A methionine on a strand of the target, with a valine and a leucine just before it, gives this binding site a greasy stretch among charged neighbors. The target is an HTH LytTR-type domain-containing protein from Bacillota, possibly just one domain of it, and the binder is an 88-residue minibinder.

Target sequence: MGEYIPVITKECSRKVRVDDIVYLEQRQRKVGIVTREATYECYEKISNIEKQLDERFYHTLKKLVVNLEQISAMRDQNVVFQNGTVLMLGRESYIRTKQVYTAYLRKLI

Starting binder: MLEELRGMSDEEAVAFLERLPDEAFVELFGDDEEEMRELRRLRRSERGRRAIAEGVVRYYRQMVARGASSIGFEDLFRDILEEARRAQ

Here is the predicted structure of the unmutated complex.
């Protein structure tokens, strides 16, 4: 139930379900919050939003936090999300993220 | 800058990137001091300048072909530098 985060802008105030978040992206002074339904933006630091999240979220890159639960597959330096989104990672980041994702998958057993 | 590459052939895109000043690559890859130093070193030769441009074009085309987000493109910079170093 306390599984929402507030996203407040001059245009709109809303709550966003944490379960629906696919990834967070730092875009200079704004954070893009990509969910299954839509993408929201707000003036914020990615670290401040990350504090309101849980262990499903992994800080893959300085500017990127991914929801491991939303990943459907990883291959060929790509992270494929359940909503069809694809991200390409550099080799080192990919290896680290794959290790984390694999450990996450093993906990589902 | 990546949007400009969309309308170019691979040859045009490589030539475009070869002509850019080193500082223009900050927009693609950020301003990490070590990585920019390596970029400048590699681009001193014609071979290195071309190898970096080819790496950028190759990864960009892969990104487009897969419909991938550009958010991770900055993270590919170390891979591009390593590939260019090996091409020396």
């Amino acid at each position: 139930m306390g599984e929402y985060i507030p996203v407040i802008t001059k245009e709109c105030s809303r709550k966003v379900r944490v379960d629906d978040i696919v990834y967070l992206e730092q875009r200079q002074r704004k954070v893009g919050i990509v969910t299954r339904e839509a993408t929201y933006e707000c003036y914020e630091k990615i670290s401040n939003i990350e504090k309101q999240l849980d262990e499903r979220f992994y800080h893959t890159l300085k500017k990127l936090v991914v929801n491991l639960e939303q990943i459907s597959a990883m291959r060929d330096q790509n992270v494929v999300f359940q909503n069809g989104t694809v991200l390409m990672l550099g080799r080192e980041s990919y290896i680290r993220t794959k290790q984390v994702y694999t450990a996450y998958l093993r906990k589902l057993i | 800058m990546l949007e400009e590459l969309r309308g170019m052939s691979d040859e045009e895109a490589v030539a475009f990137l070869e002509r850019l000043p080193d500082e223009a690559f900050v927009e693609l890859f950020g301003d990490d001091e070590e990585e920019m130093r390596e970029l400048r070193r590699l681009r001193r030769s014609e071979r290195g300048r071309r190898a970096i441009a080819e790496g950028v074009v190759r990864y960009y085309r892969q990104m487009v072909a897969r419909g991938a987000s550009s958010i991770g493109f900055e993270d590919l910079f170390r891979d591009i530098l390593e590939e260019a170093r090996r091409a020396q």

Every structure and every change in binding described here is a computer prediction, and none has been measured.

The binder presents its fifth and sixth helices and the loop between them. Helix 5 meets the target's Met88 and Asn78, the loop lies along target Val86 and Leu87, and helix 6 reaches target Leu61, Lys63 and the stretch from Gly90 to Ser93. Each trial mutates the current lead, which at first is the starting binder.

Trial 1. Does R66Y, in helix 5, make this a better binder?

Result: No, it is predicted to be about the same. Binder Arg66 rests against target Asn78, while tyrosine only grazes that residue and target Asp76, Val86 and Met88. Binder Leu76 replaces Gln62 as a contact for Met88. The arginine appears dispensable, but the ring adds little, so the lead stays.

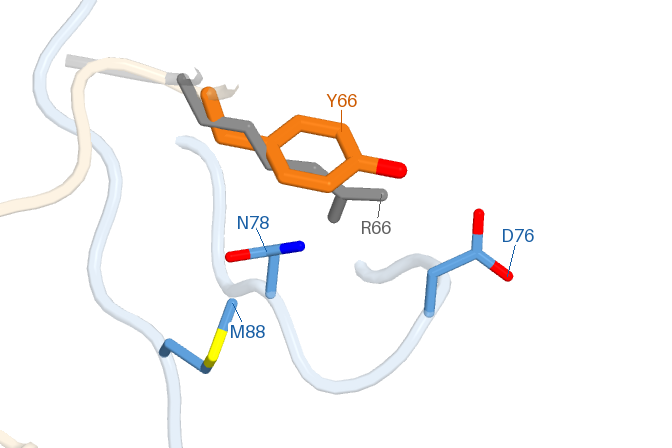
R66Y near target Asp76, Asn78 and Met88, with the old side chain gray, the new one orange and target residues blue. Dashes in these pictures mark polar contacts in a single prediction; the text counts only contacts that most of the models share.

Trial 2. Does the E83Y variant, altered in helix 6, show enhanced affinity over the current lead?

Result: No, predicted affinity is diminished. Binder Glu83 only brushes target Arg91, and tyrosine finds no stable partner. The binder shifts, gaining some polar contacts, but its Ile71 leaves target Glu25 and Leu64 and its Asp79 loses a hydrogen bond to target Gln77. Negative charge near Arg91 may help position the helix.

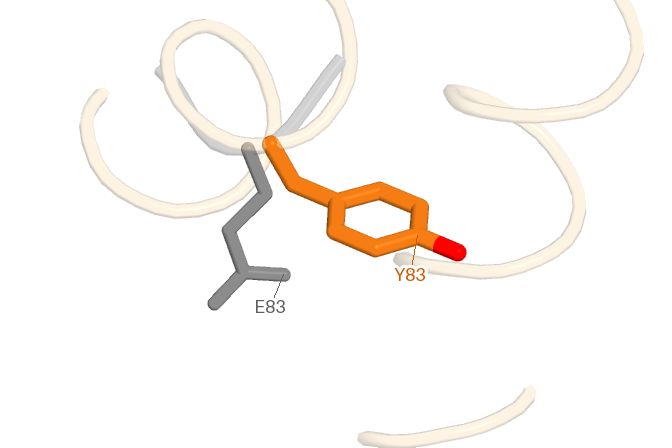
E83Y, with the old binder laid onto the new pose and no target residue close enough to draw.

Trial 3. In which direction does D75E, in helix 6, shift affinity for the target?

Result: Downward; predicted affinity drops sharply. Binder Asp75 sits against target Leu61 and hydrogen-bonds to target Ser93 and the Gly90 backbone. With glutamate, the binder cannot be placed reliably. The charge is unchanged, so the extra methylene is probably too much for this spot.

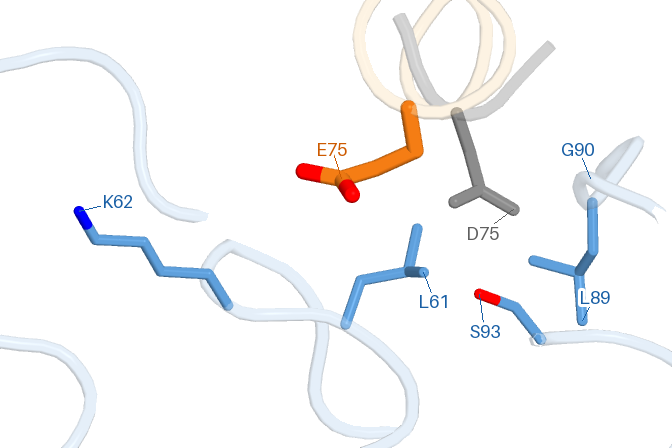
D75E among target Leu61, Lys62, Leu89, Gly90 and Ser93.

Trial 4. Is the R78L variant, altered in helix 6, a stronger binder than the current lead?

Result: No, it is predicted to be roughly equivalent. Binder Arg78 lies against target Glu92 and forms a salt bridge with it, whereas leucine makes no lasting contact. The bridge seems to contribute little here, as is common where water competes for the charges. The lead is unchanged.

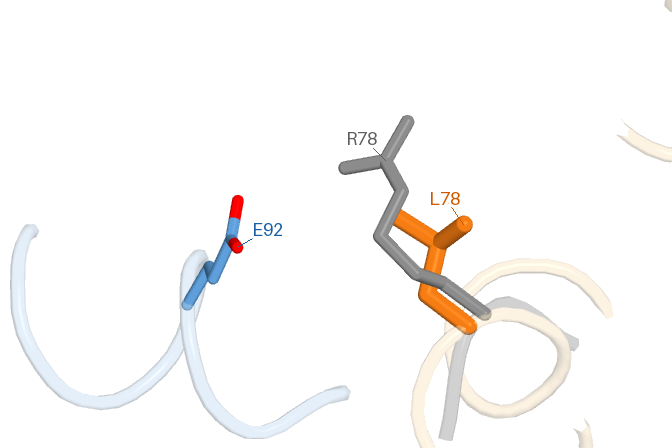
R78L beside target Glu92.

Trial 5. In what direction, if any, would the loop mutation G72W move binding?

Result: Downward, by prediction. Binder Gly72 lies at the fringe of target Leu61 and Met88. Tryptophan gains contact with target Lys63, but neighboring binder Ile71 comes away from target Glu25 and Leu64. The large ring may disturb how the loop sits.

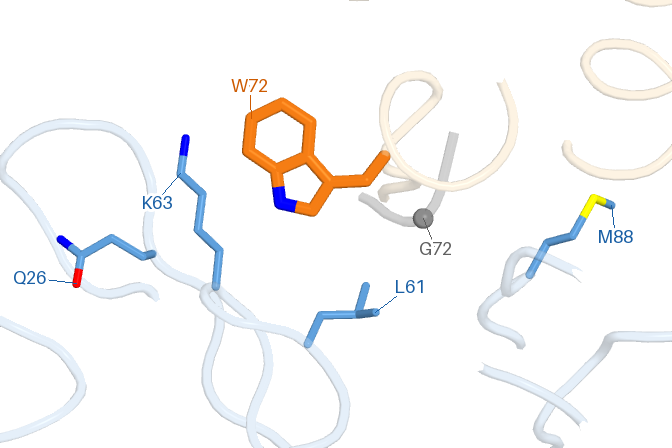
G72W with target Gln26, Leu61, Lys63 and Met88.

Trial 6. Do R66Y and D75H together make this a better binder?

Result: No, a far worse one is predicted. No dependable binding arrangement emerges to replace the contacts of binder Arg66 and Asp75. Since R66Y alone is neutral, suspicion falls on histidine, whose ring may not fit between target Leu61 and Gly90.

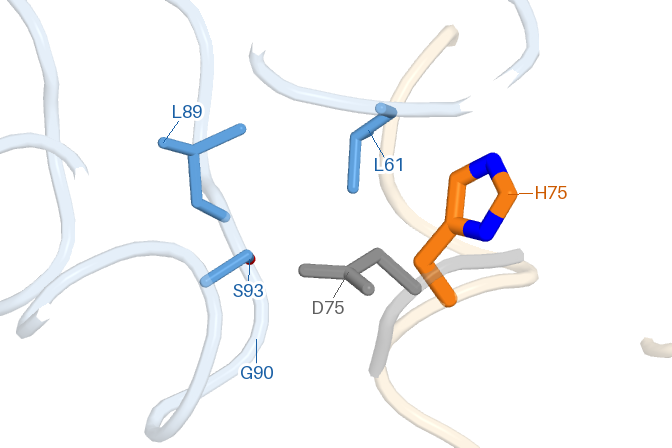
D75H with target Leu61, Leu89, Gly90 and Ser93.

Trial 7. Does the D79E variant, altered in helix 6, show enhanced affinity over the current lead?

Result: No, computed affinity is diminished. Binder Asp79 nestles against target Gly90 and Arg91, hydrogen-bonds to target Gln77 and the Arg91 backbone, and forms a salt bridge with Arg91. Glutamate holds none of these steadily, and binder Ile71 loses target Leu64. The carboxylate apparently needs aspartate's shorter reach.

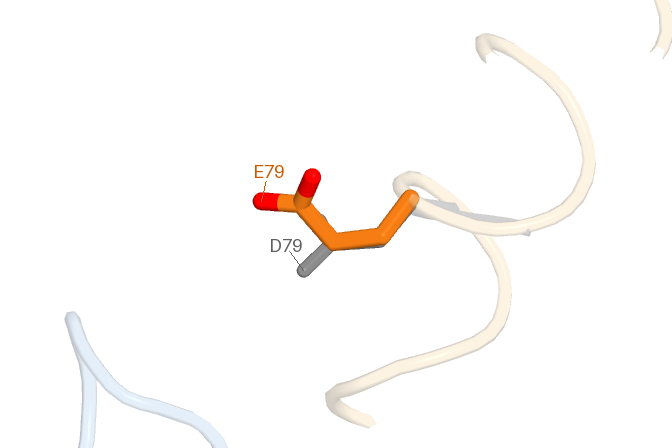
D79E, with the old binder superimposed on the new pose and no target residue near enough to show.

Trial 8. In which direction does combining A68R and D75Y shift affinity?

Result: Downward; affinity is expected to fall steeply. Binder Ala68, in the loop, touches target Val86, and binder Asp75 fits closely against target Leu61. With both enlarged, the complex has no trustworthy arrangement. Crowding at position 75 would fit the earlier trials, but the arginine could also be responsible.

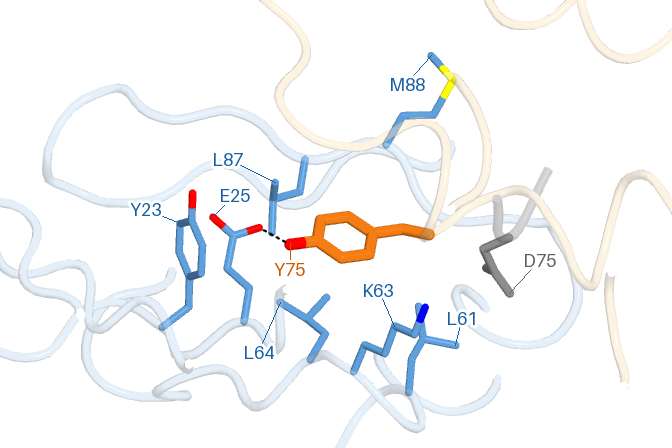
D75Y with surrounding target residues, including Leu61, Lys63, Leu64, Leu87 and Met88.

Trial 9. Is the D79Q variant a stronger binder than the current lead?

Result: No, it is predicted to be weaker. Glutamine keeps the hydrogen bond to the backbone of target Arg91 but loses the salt bridge, the bond to target Gln77 and the close packing. Binder Leu76 gains target Met88 without making up the difference. Both glutamine and glutamate are longer than aspartate, which again suggests that length matters.

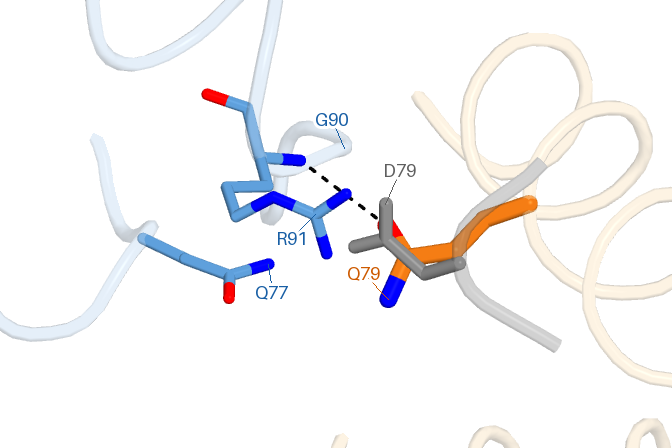
D79Q beside target Gln77, Gly90 and Arg91.

Trial 10. In what direction, if any, would M63F plus I71W move binding?

Result: Far downward, in the prediction. Binder Met63, in helix 5, skims target Met88, while binder Ile71 lies against target Glu25, Leu64 and Leu87. With two aromatic replacements, the binder finds no convincing placement. Excess bulk is plausible, though neither mutation can be singled out.

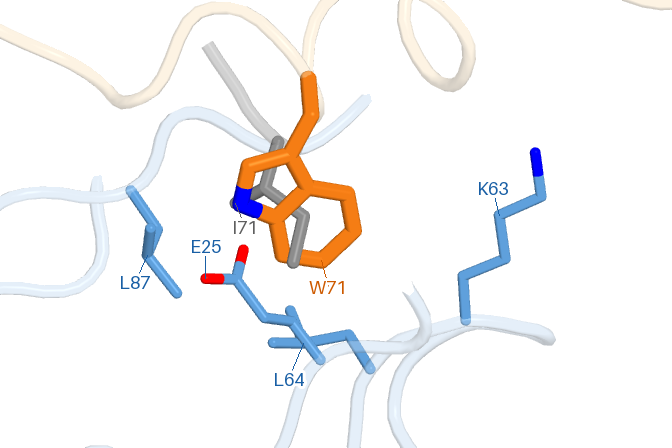
I71W with target Glu25, Lys63, Leu64 and Leu87.

Trial 11. Do R66V and S69K together make this a better binder?

Result: Yes, they are predicted to, and this variant becomes the current lead. Binder Lys69 keeps the serine's backbone-to-backbone hydrogen bond with target Val86 and adds packing against target Thr85 and Leu87, a job that suits lysine's long hydrocarbon stem. Binder Val66 touches the target only lightly, giving up arginine's firmer contact with Asn78. Binder Ala68 gains target Leu87, and binder Leu76 replaces Gln62 at target Met88. Closer loop packing may explain the gain, but neither mutation is tested alone.

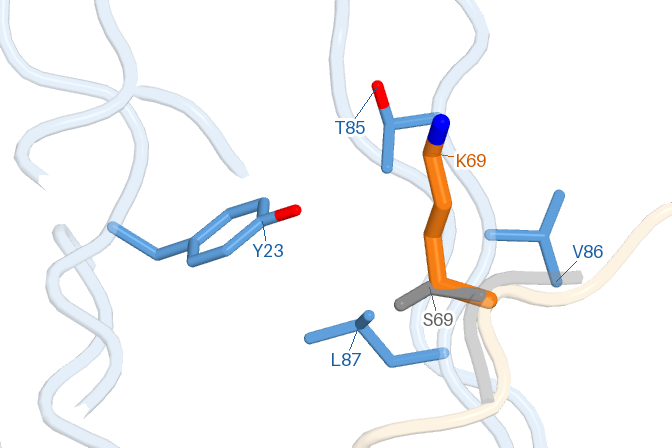
S69K with target Tyr23, Thr85, Val86 and Leu87.

Trial 12. Does the variant with M63A and D75S show enhanced affinity over the current lead?

Result: No, predicted affinity is greatly diminished. Binder Ser75 reproduces aspartate's contacts with target Leu61, Gly90 and Ser93, and binder Ala63 settles against target Met88, which the methionine only skims. Binder Leu76 gains target Gly90, while binder Ala68 loses target Leu87. These small changes do not explain so large a drop.

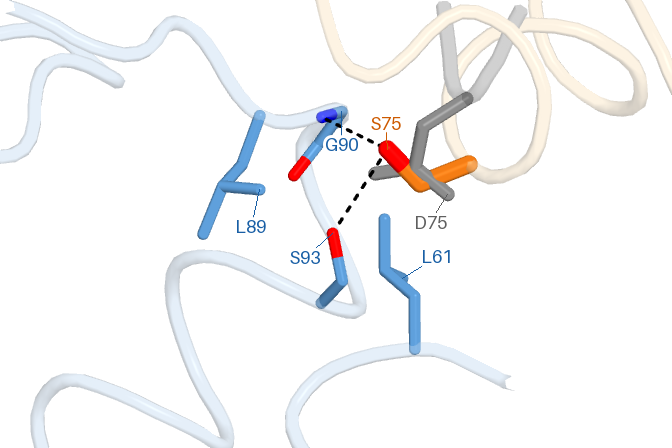
D75S, from the double mutant, with target Leu61, Leu89, Gly90 and Ser93.

Trial 13. In which direction does D75S alone shift affinity?

Result: Upward; predicted affinity rises, and D75S joins the current lead. Binder Ser75 keeps target Leu61 and the hydrogen bond to the Gly90 backbone, though not the one to Ser93. Binder Tyr59, Gln62 and Met63 now press on target Met88, while binder Leu76 leaves it. A small, uncharged side chain may let the binder settle closer. The comparison also implicates M63A in the previous drop, perhaps because the methionine supports the binder's own packing.

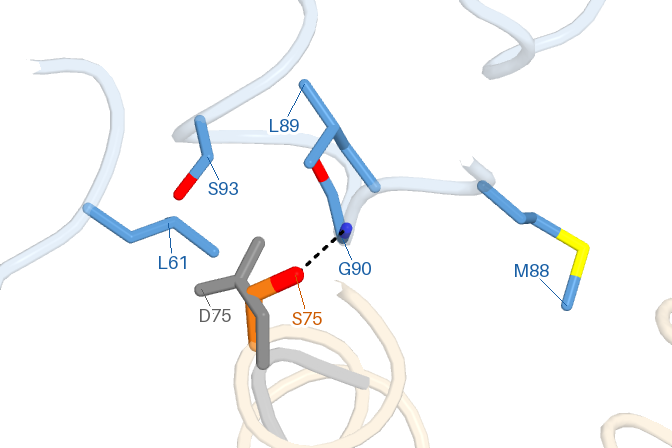
D75S with target Leu61, Met88, Leu89, Gly90 and Ser93.

Trial 14. Is the R78F variant a stronger binder than the current lead?

Result: No, it is modelled as weaker. Phenylalanine gives up binder Arg78's packing and salt bridge with target Glu92 and gains no stable contact. Leucine loses the same contacts without penalty in trial 4, so that loss is not a full explanation. The ring may be less welcome, or the bridge may matter more in this lead.

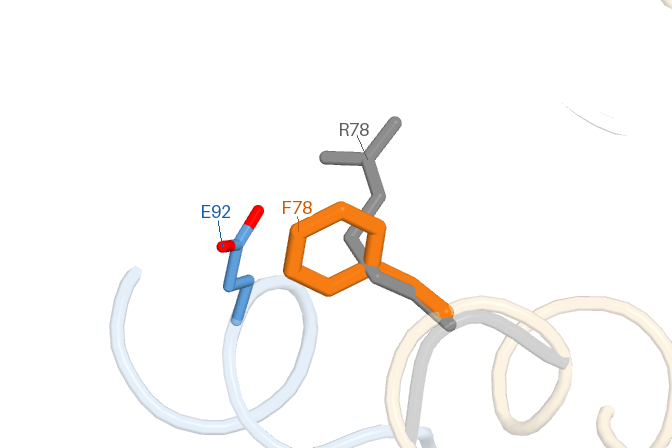
R78F beside target Glu92.

Trial 15. In what direction, if any, would the loop mutation I71A move binding?

Result: Upward, by prediction, so I71A enters the current lead. By this stage binder Ile71 rests on target Glu25 and Leu87. Alanine keeps both and adds target Tyr23, although binder Met63 loses target Met88 and binder Lys69 loses target Thr85. A smaller residue reaching more neighbors suggests that the loop can now lie closer to the strands.

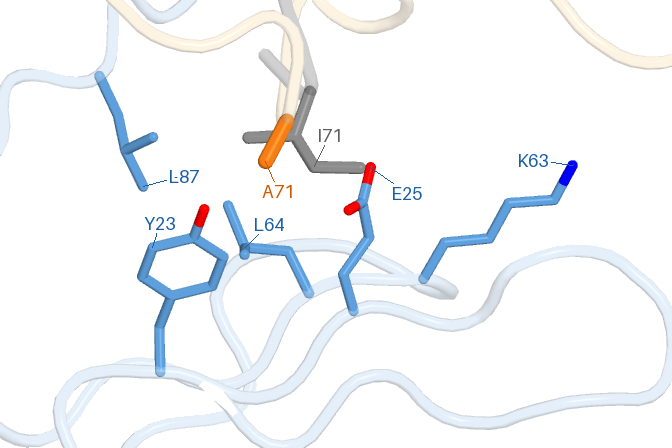
I71A with target Tyr23, Glu25, Lys63, Leu64 and Leu87.

Trial 16. Does E74S, in helix 6, make this a better binder?

Result: No, the prediction is much the same. Binder Glu74 forms a salt bridge with target Lys63 in the starting design, but in the current lead it merely brushes Lys63 and Leu61. Serine has no steady partner, and there is apparently little to lose. The lead keeps glutamate.

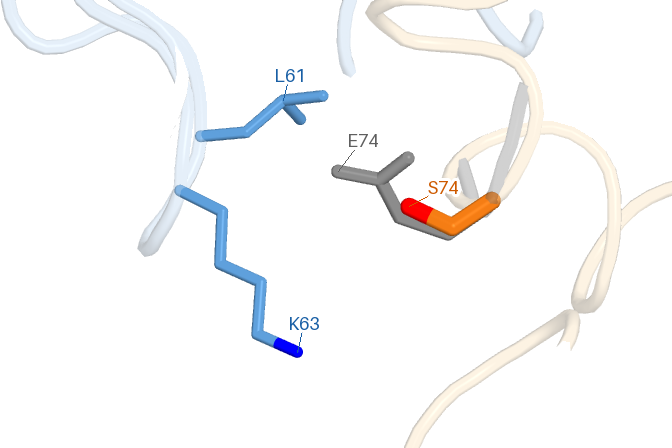
E74S near target Leu61 and Lys63.

Trial 17. Does the G67P variant, altered in the loop, show enhanced affinity over the current lead?

Result: No, predicted affinity is severely diminished. Binder Gly67 makes only glancing contact with target Val86, yet proline leaves the binder with no reliable placement. Glycine can adopt backbone angles that proline cannot, so the mutation probably distorts the turn leading into the loop's contacts.

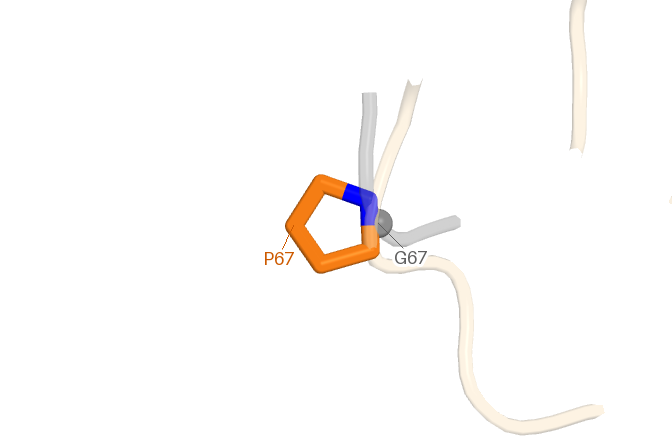
G67P, with no target residue close enough to draw.

Trial 18. In which direction does combining Y59F and D79L shift affinity?

Result: Downward; computed affinity falls a long way. Binder Tyr59, in helix 5, lies on target Met88, and binder Asp79 sits against target Gly90 and hydrogen-bonds to the Arg91 backbone. The double mutant yields no credible complex. Leucine's side chain cannot make that hydrogen bond, but removing the tyrosine hydroxyl may contribute too.

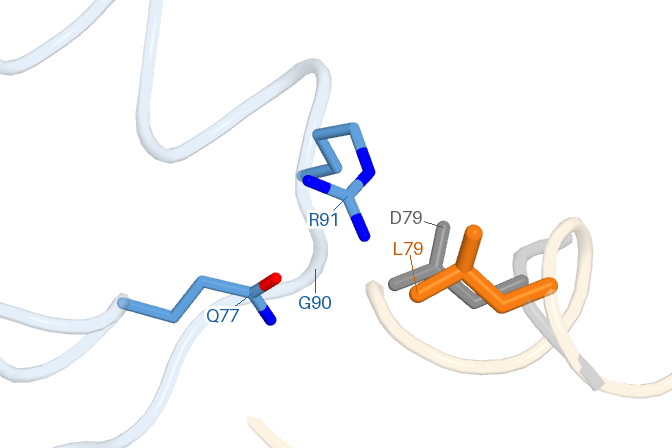
D79L with target Gln77, Gly90 and Arg91.

The best design overall is the lead from trial 15, carrying R66V, S69K, I71A and D75S. It is predicted to bind far better than the starting design, and its interface is modelled with confidence.

Final binder: MLEELRGMSDEEAVAFLERLPDEAFVELFGDDEEEMRELRRLRRSERGRRAIAEGVVRYYRQMVAVGAKSAGFESLFRDILEEARRAQ

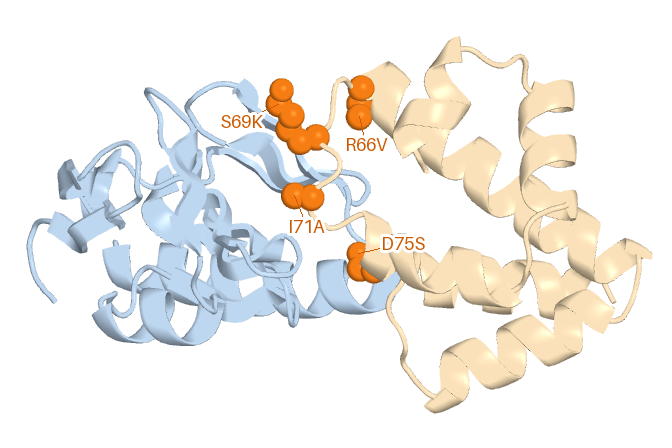
The whole final complex, with the target pale blue, the binder pale orange and the side chains that differ from the start as orange spheres.

The predictions favor a binder that lies close to this target, with small side chains at the tight spots. In the binder's loop, they favor alanine at 71 against target Tyr23, Glu25 and Leu87, and retain Ala68 on target Val86 and Leu87. Binder position 69 pairs its backbone with target Val86, and lysine there, introduced alongside Val66, adds packing on Leu87. In helix 6, they favor a small hydrogen-bonding serine at 75 and a short, acidic aspartate at 79, both engaging the target backbone at Gly90 and Arg91, with binder Leu76 against target Leu89 and Gly90. Binder Tyr59 and Gln62 cover target Met88.

The salt bridges from binder positions 74 and 78 look less essential, although arginine is preferred to phenylalanine at 78. The predictions argue against enlarging binder position 75, lengthening 79, shrinking Met63 to alanine, replacing Gly67 with proline, and placing tryptophan at 72 or tyrosine at 83.